# Nanobody variants against 7,8-dihydroneopterin aldolase

The target was 7,8-dihydroneopterin aldolase from Actinomycetes.

Target sequence: MSRPLVADLISLTGLRVRAHHGVYPQERERGQEFVIDIVMHCDTTAAARCDNLAHTIDYVRVTREVVAIAAGEPVNLIETLAERIARRVLAQDFVDKVDVTVHKPGADVGASVDDVCVTIHRERATSG

Starting nanobody, numbered sequentially along the chain: EVQLVESGGGLVQPGGSLTLSCAASGSLDGVFLRAWYRQAPGKKRELVAGIDKDSSADYADSVKGRFTISRDNAKNSVYLQMNSLRAEDTAVYYCAVIFEEQEYSVHWGQGTLVTVSS

In silico complex, binder last:
Amino acid sequence: MSRPLVADLISLTGLRVRAHHGVYPQERERGQEFVIDIVMHCDTTAAARCDNLAHTIDYVRVTREVVAIAAGEPVNLIETLAERIARRVLAQDFVDKVDVTVHKPGADVGASVDDVCVTIHRERATSG
Amino acid sequence: EVQLVESGGGLVQPGGSLTLSCAASGSLDGVFLRAWYRQAPGKKRELVAGIDKDSSADYADSVKGRFTISRDNAKNSVYLQMNSLRAEDTAVYYCAVIFEEQEYSVHWGQGTLVTVSS
């Protein structure tokens, strides 16, 4: 077995947003809490060697853009929200892959559960 | 309680320019992001531009290079300068502020219509 490199990770955990995602009228009217976790796969070697922000992910900008998506226009499915977040994060410099988890702890699934969430994994498309 | 009032929308020819303004009443303490969104007919509302407390700005790819977001703290206002307007820029434009407390939450303006048509 050969695994030449293991990616470094930069994580944004627990971005809490009050938003109106969902299919039901009460969700669209009243809103609920959503929690976003983002794990960005990257290579931090150059930034650490040179102690230079120009060589690493601008996680302040990532946070700004993710909050704008998650707090913005409502979508029906948390899968859709996760997909839009992933696409925007992958557009950032130095991000090779992203894992996005969207938590919907207030979801009503007809039973008592602590959380409903989706996790997706996406990577930058290889250009030809 | 914050109220947002947009102005400056209207009819403009392709290639033209328009400046949107958004005045906020009430305190903007704790504002994380000031933003413009738009909703074209038959489409979902999309982010156009955002600006943070340090005046760092982000733009949707479709408007980058043509639109500029700015703010004036003394007037409690945010602006969107729109240049080189195209028919696809026709939309209702919404001012928004996103507060950061224990969770991020958005307050929307009522919207101003921009129509790009000859």

Nothing was measured in the lab, so every structure and outcome here is a computed prediction.

## 1. D52Y, I98G and Y104W

Adding D52Y, I98G and Y104W to the binder was predicted to make binding far weaker. Originally, binder D52 in CDR2 formed a salt bridge with target R64, and binder I98 in CDR3 rested on target V67. Binder Y104 lay against target V17 and V67 while its backbone hydrogen-bonded to that of target R16 and R18. The variant could not be placed reliably, so its contacts were unknown and no single mutation could be blamed. The starting sequence remained the working design.

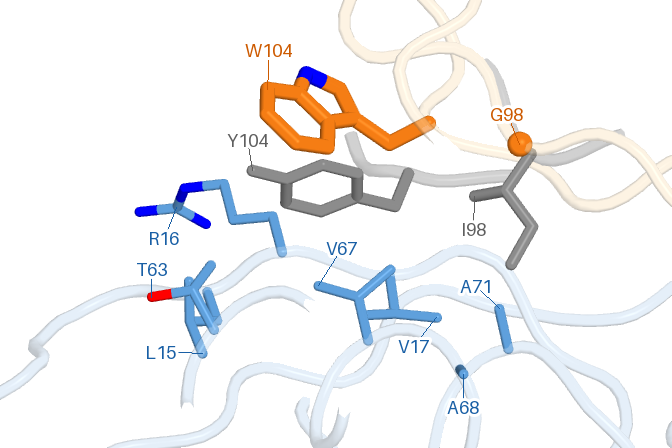
Y104W and I98G laid onto the earlier pose, with old side chains gray, new ones orange, and target residues, including V17 and V67, blue. In every panel, a dashed line is a polar contact in that particular model; the text follows the consensus of the predictions, so the two can differ.

## 2. L33Q

Modeling suggested that, upon L33Q, the binder lost affinity for the target. The CDR1 leucine had touched both R64 and A68 on a target helix, whereas glutamine reached only R64. Nearby, binder I98 shifted from target V67 to A68, and binder D58 gained packing against target R61. A polar amide probably made a poorer partner than leucine for the alanine's methyl group. L33 was retained.

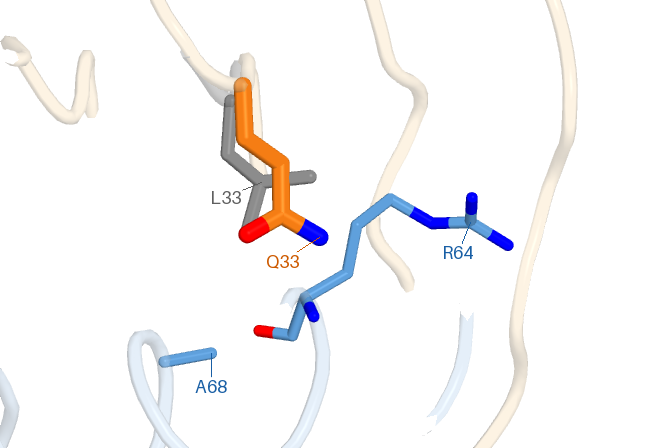
Binder mutation L33Q beside target R64 and A68.

## 3. Q102G

The binder bearing Q102G outperformed the working design in the prediction. This CDR3 position only grazed target R16 before and after, and neighboring binder E103 stopped packing against target V17, so the contacts did not explain the gain. Glycine permits backbone angles that other residues resist, which may have eased the loop's shape. Q102G was carried forward.

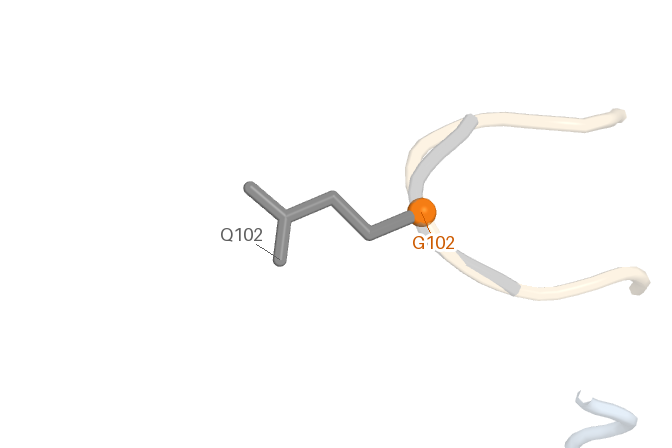
Binder mutation Q102G, with no target residue near enough to be drawn.

## 4. I98V, E103W and Y104M

Introducing I98V, E103W and Y104M was expected to weaken binding greatly. Binder V98 still touched target V67. Binder E103 had formed a salt bridge with target R18; tryptophan gave that up, lay across target R16, V17, E33 and V35, and hydrogen-bonded to E33. Binder M104 preserved the tyrosine's contacts and added target L15, while binder K44 came near the like-charged target R84.

A wider spread of contacts therefore did not mean a better design. The mutations' separate effects were unresolved, and all were dropped.

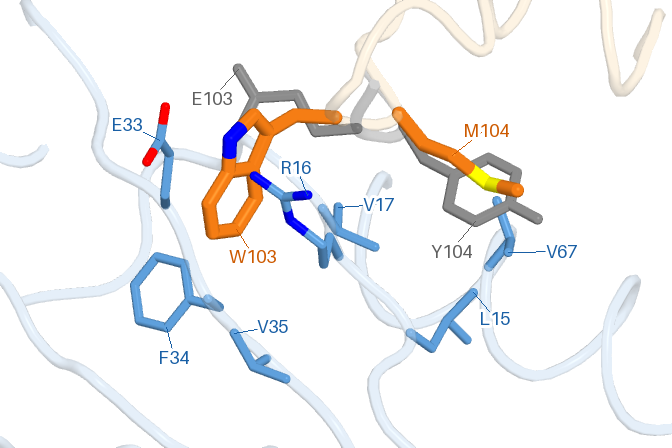
Y104M and E103W among target residues including L15, R16, V17, E33 and V67.

## 5. D52Q, E103Y and Y104W

With D52Q, E103Y and Y104W, the modeled binder lost much of its affinity. Binder D52 and E103 had paired with target R64 and R18, respectively, and neutral replacements cannot form salt bridges. Tryptophan also brought a larger ring to the position facing target V17 and V67. Lost attraction or crowding could have contributed, but no dependable pose emerged to distinguish them. The working design stood.

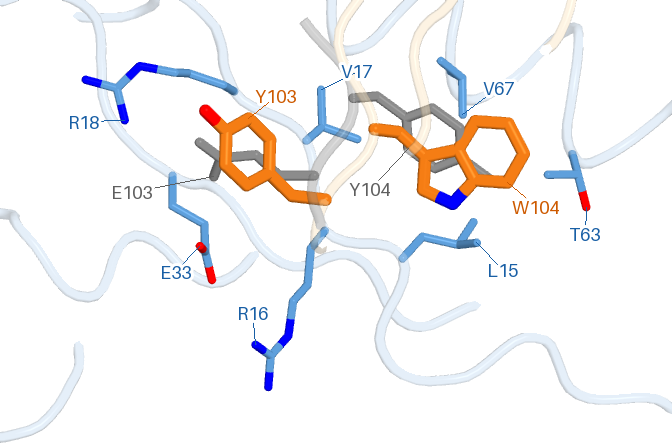
Y104W and E103Y with target residues including V17, R18, E33 and V67.

## 6. S105R

The binder carrying S105R was predicted to perform like the working design. Serine and arginine alike made only marginal contact with target R18. Placing one arginine near another might seem costly, but this CDR3 side chain apparently had room to avoid the repulsion. The mutation was not kept.

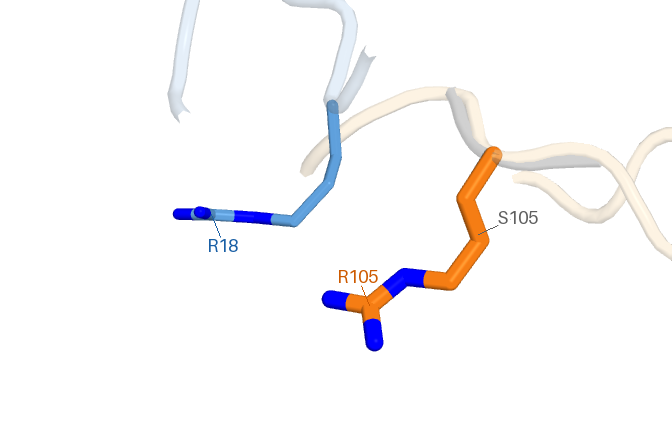
Binder mutation S105R near target R18.

## 7. S56N and V106I

Adding S56N and V106I was predicted to tighten binding. Binder position 56 in CDR2 merely brushed target R64 with either side chain, and position 106 in CDR3 stayed against target A71. Isoleucine's extra carbon may have fitted that small nonpolar surface more snugly, although the contact partners were unchanged and neither mutation was tested alone. Both joined Q102G in the working design.

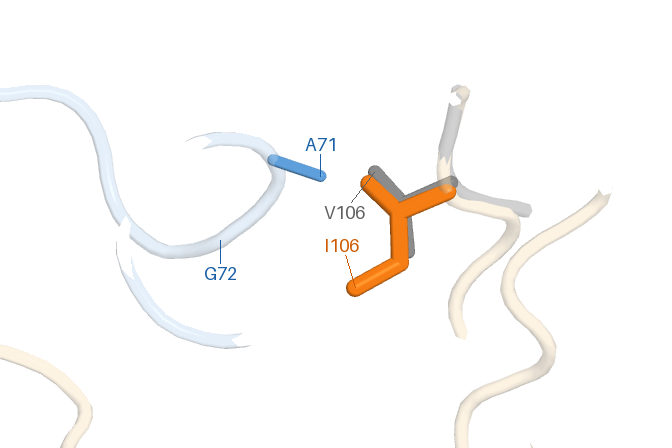
Binder mutation V106I beside target A71 and G72.

## 8. E100L, E103G and Y104V

Modeling indicated a large loss of affinity upon E100L, E103G and Y104V. Binder E100 had lacked a consistent partner, but E103 had engaged target R16 and R18, and Y104 had spanned target V17 on a strand and V67 on the helix. The variant had no trustworthy placement. Shrinking these adjacent side chains plausibly removed much of CDR3's support, though E100L could also have mattered. None was adopted.

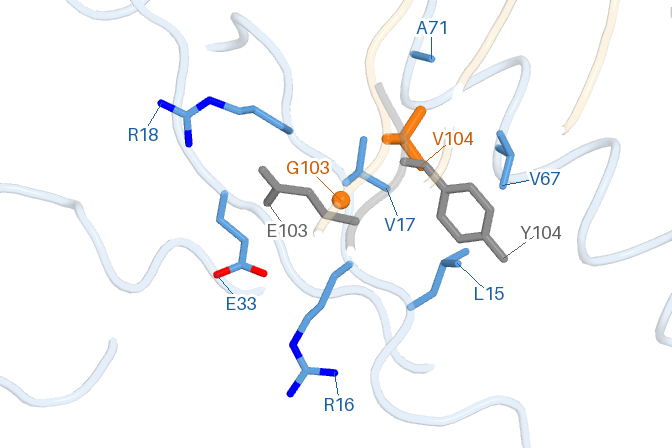
Y104V and E103G with target residues including R16, V17, R18 and V67.

## 9. F32Q, I98M and E103N

The binder bearing F32Q, I98M and E103N fell far below the working design in the prediction. Binder F32 in CDR1 had covered target R64 and V67, with binder I98 against target V67 and A68. The mutations made the first position polar, reshaped the second and removed the charge that paired with target R18. Without a reliable pose, the damage could not be apportioned, and the set was discarded.

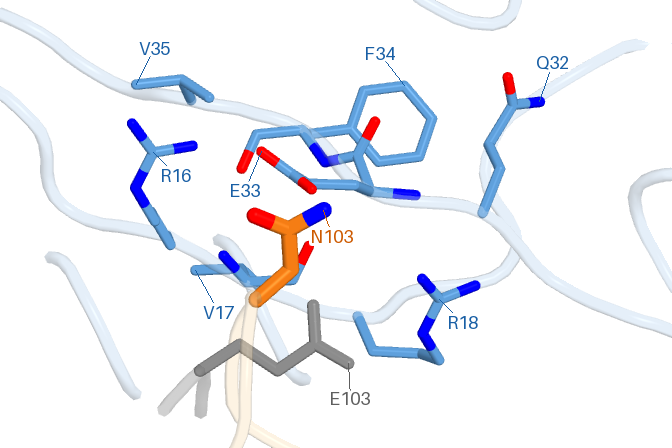
E103N laid onto the earlier pose, with target residues including R16, R18 and E33.

## 10. I98V and Y104F

Together, I98V and Y104F were expected to leave binding about the same. The shorter binder V98 lost target A68 and scarcely reached V67, while binder E103 regained target V17. Binder F104 preserved the tyrosine's packing and backbone hydrogen bonds, suggesting that the hydroxyl was dispensable. Tolerance of valine here also made I98V a less likely cause of the loss in design 4. Neither mutation was taken up from this design.

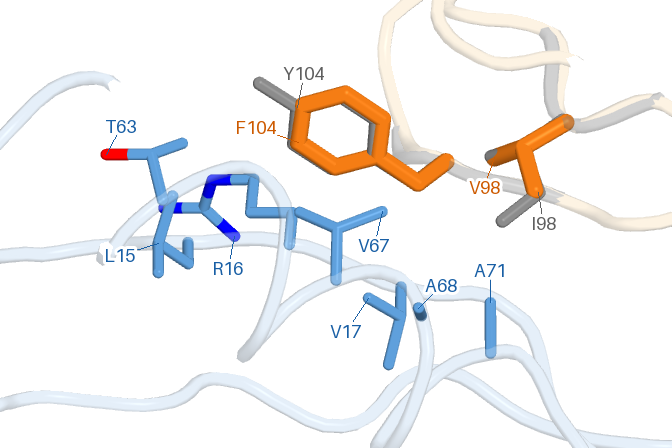
Y104F and I98V with target residues including V17, V67 and A68.

## 11. F32I

Upon F32I, the binder's computed affinity fell sharply. Phenylalanine had lain against target R64 and V67, but isoleucine held no lasting contact. A salt bridge between binder framework residue D61 and target R88 disappeared too. Because this mutation stood alone, it showed that hydrophobicity was not enough at position 32; the shorter, branched side chain probably lacked the ring's reach. F32 stayed.

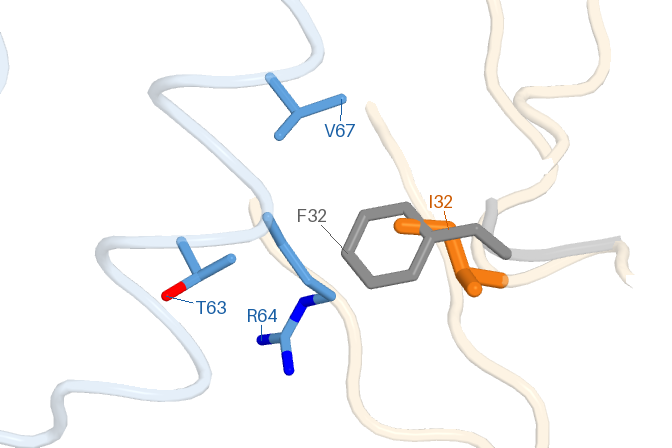
Binder mutation F32I with target T63, R64 and V67.

## 12. S105E

In the model, the binder with S105E roughly matched the working design. Glutamate packed against target R18, which serine had hardly touched, but formed no salt bridge. Binder E103 picked up target V17 as binder I98 lost target A68. Since neither charge at position 105 changed the outcome, this side chain seemed to contribute little. Serine remained.

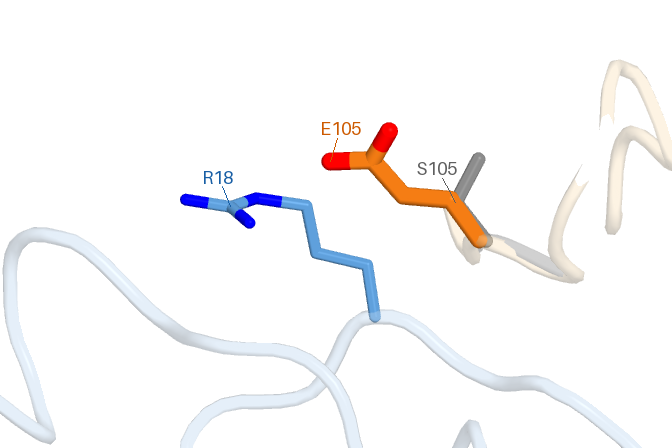
Binder mutation S105E beside target R18.

## 13. D29F

Adding D29F was predicted to make no appreciable difference to binding. Neither side chain at this CDR1 position engaged the target consistently. Elsewhere, binder K64 no longer sat near the like-charged target R61, without evident benefit. The added ring presumably had no surface within reach to cover, and it was not kept.

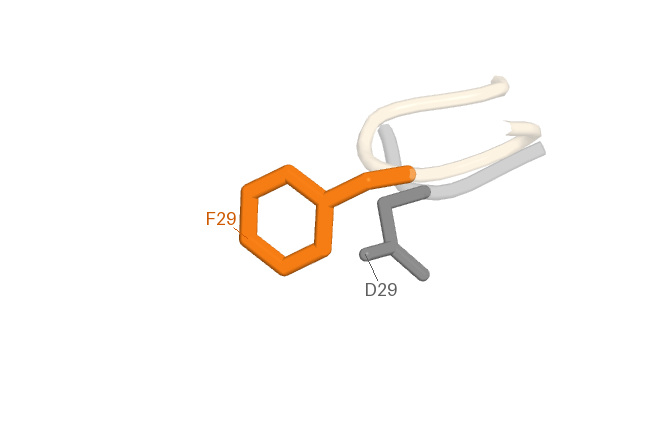
Binder mutation D29F, with no target residue close enough to appear.

## 14. N56Y, E103W and Y104F

Modeling suggested that the binder retained its affinity upon N56Y, E103W and Y104F. Binder Y56 remained at the fringe of target R64, and binder F104 kept the tyrosine's contacts. Binder W103 lost the salt bridge but lay along target R16, V17 and R18, and no longer placed a negative charge near target E33. These effects may have balanced.

E103W and I98V had now each been tolerated alongside F104, pointing toward Y104M as the liability in design 4, although the backgrounds differed. The working design was unchanged.

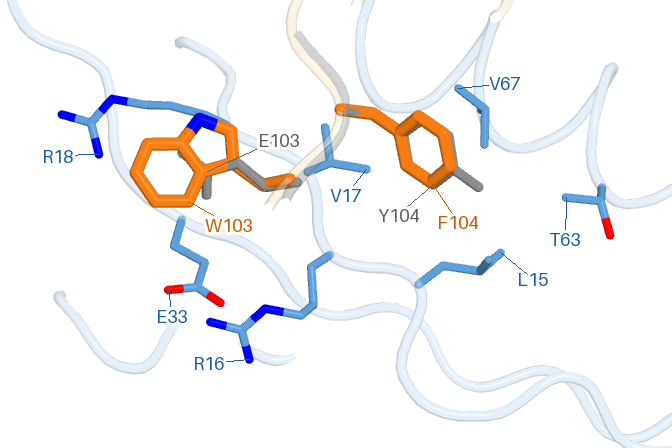
Y104F and E103W with target residues including R16, V17, R18 and V67.

## 15. F32Y

The binder bearing F32Y performed like the working design in the calculation. Tyrosine preserved the packing against target R64 and V67 and added a hydrogen bond to the R64 backbone. That bond brought no clear gain, perhaps because the hydroxyl had to give up water to form it. The shared aromatic ring appeared to matter more, and phenylalanine was retained.

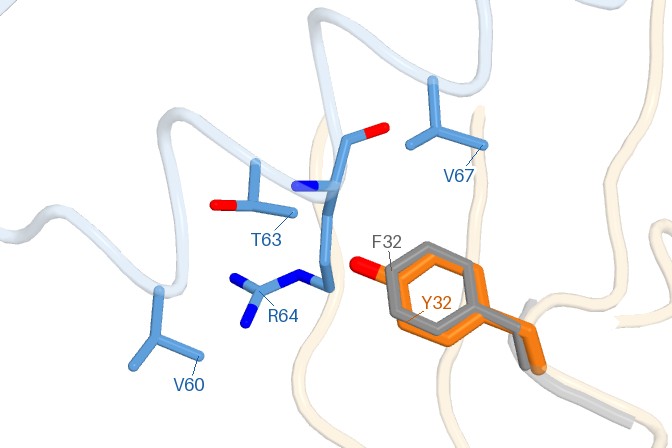
Binder mutation F32Y with target V60, T63, R64 and V67.

## 16. F32Y, A57Y and I106Y

Combining F32Y, A57Y and I106Y was expected to make binding much weaker. Binder A57 had only skimmed target R64, while binder I106 had sat against target A71. The new contacts were unknown because the pose was uncertain. As F32Y alone was tolerated, suspicion fell on the other two tyrosines, either of which might have been too bulky for its site. The combination was dropped.

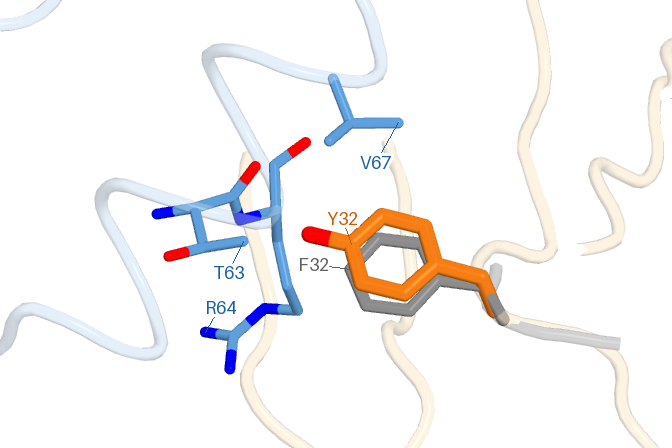
F32Y laid onto the earlier pose beside target T63, R64 and V67.

## 17. F32L

With F32L, the binder suffered a large loss of predicted affinity. Leucine kept contact with target V67 but not R64, and the salt bridge from binder D61 to target R88 again vanished. Both aliphatic replacements had thus fared badly where tyrosine had not. A flat ring was probably needed to cover the arginine and valine together, and F32 stayed in place.

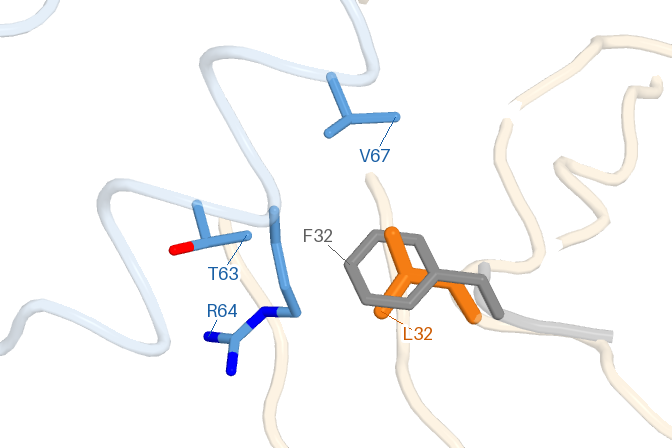
Binder mutation L32, from F32L, with target T63, R64 and V67.

## 18. E100Y, E101R and Y104F

The binder bearing E100Y, E101R and Y104F was predicted to outperform the working design. Binder positions 100 and 101 had no stable target partners before or after, and F104 reproduced the tyrosine's interactions, so the contacts left the gain unexplained. Earlier designs containing Y104F had been neutral, hinting that altered loop shape or charge at 100 and 101 helped, but no mutation was isolated. All three were kept.

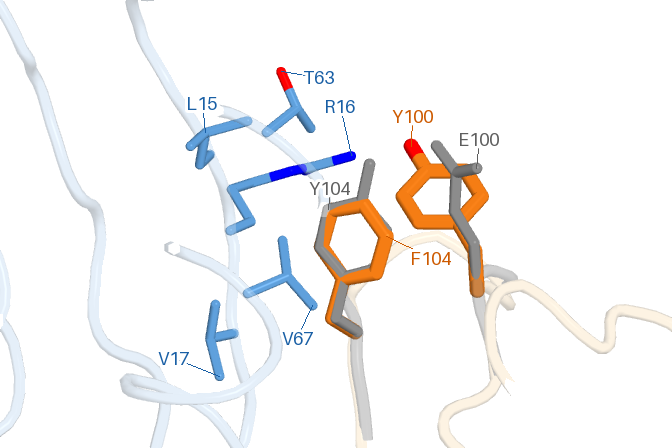
Y104F and E100Y with target residues including R16, V17 and V67.

## The final design and what the target favors

Design 18 was the best overall and ranked far above the start in the predictions. It carried S56N, E100Y, E101R, Q102G, Y104F and V106I.

Final sequence: EVQLVESGGGLVQPGGSLTLSCAASGSLDGVFLRAWYRQAPGKKRELVAGIDKDSNADYADSVKGRFTISRDNAKNSVYLQMNSLRAEDTAVYYCAVIFYRGEFSIHWGQGTLVTVSS

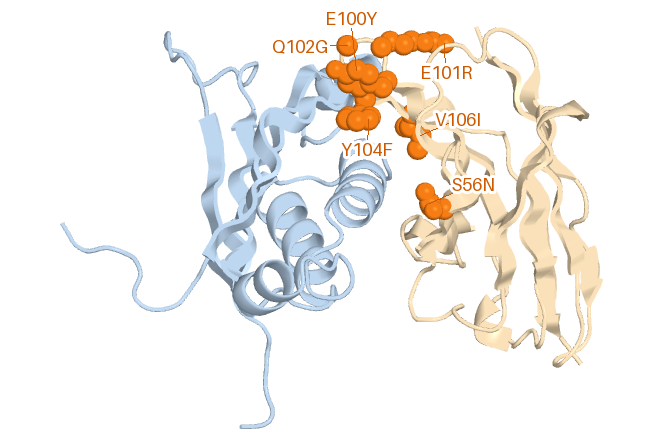
The final complex, with the target pale blue, the binder pale orange and side chains that differ from the start as orange spheres.

The predictions favored nonpolar cover for the target helix from R64 to A71: an aromatic ring at binder position 32, leucine over glutamine at 33, isoleucine or valine at 98, and isoleucine at 106, which arrived together with N56. At binder position 104 they favored phenylalanine or tyrosine, spanning target V17 and V67 while the backbone paired with the target strand.

Complementary charges surrounded this patch. Binder D52 paired with target R64, D58 with target R61 and R64, D61 with target R88, R45 with target E73, and E103 with target R18, although tryptophan could replace that glutamate in one combination. Binder framework residues Y37, L47 and W108 also met the target around A68 and G72 but were never varied.

The clearest things to avoid were an aliphatic residue at binder position 32 and glutamine at 33. The predictions also disfavored combinations that put tryptophan, methionine or valine at 104, or tyrosines at 57 and 106. They favored preserving the aromatic contacts while making modest changes at their edges and varying CDR3 positions 100 to 102, which hardly met the target.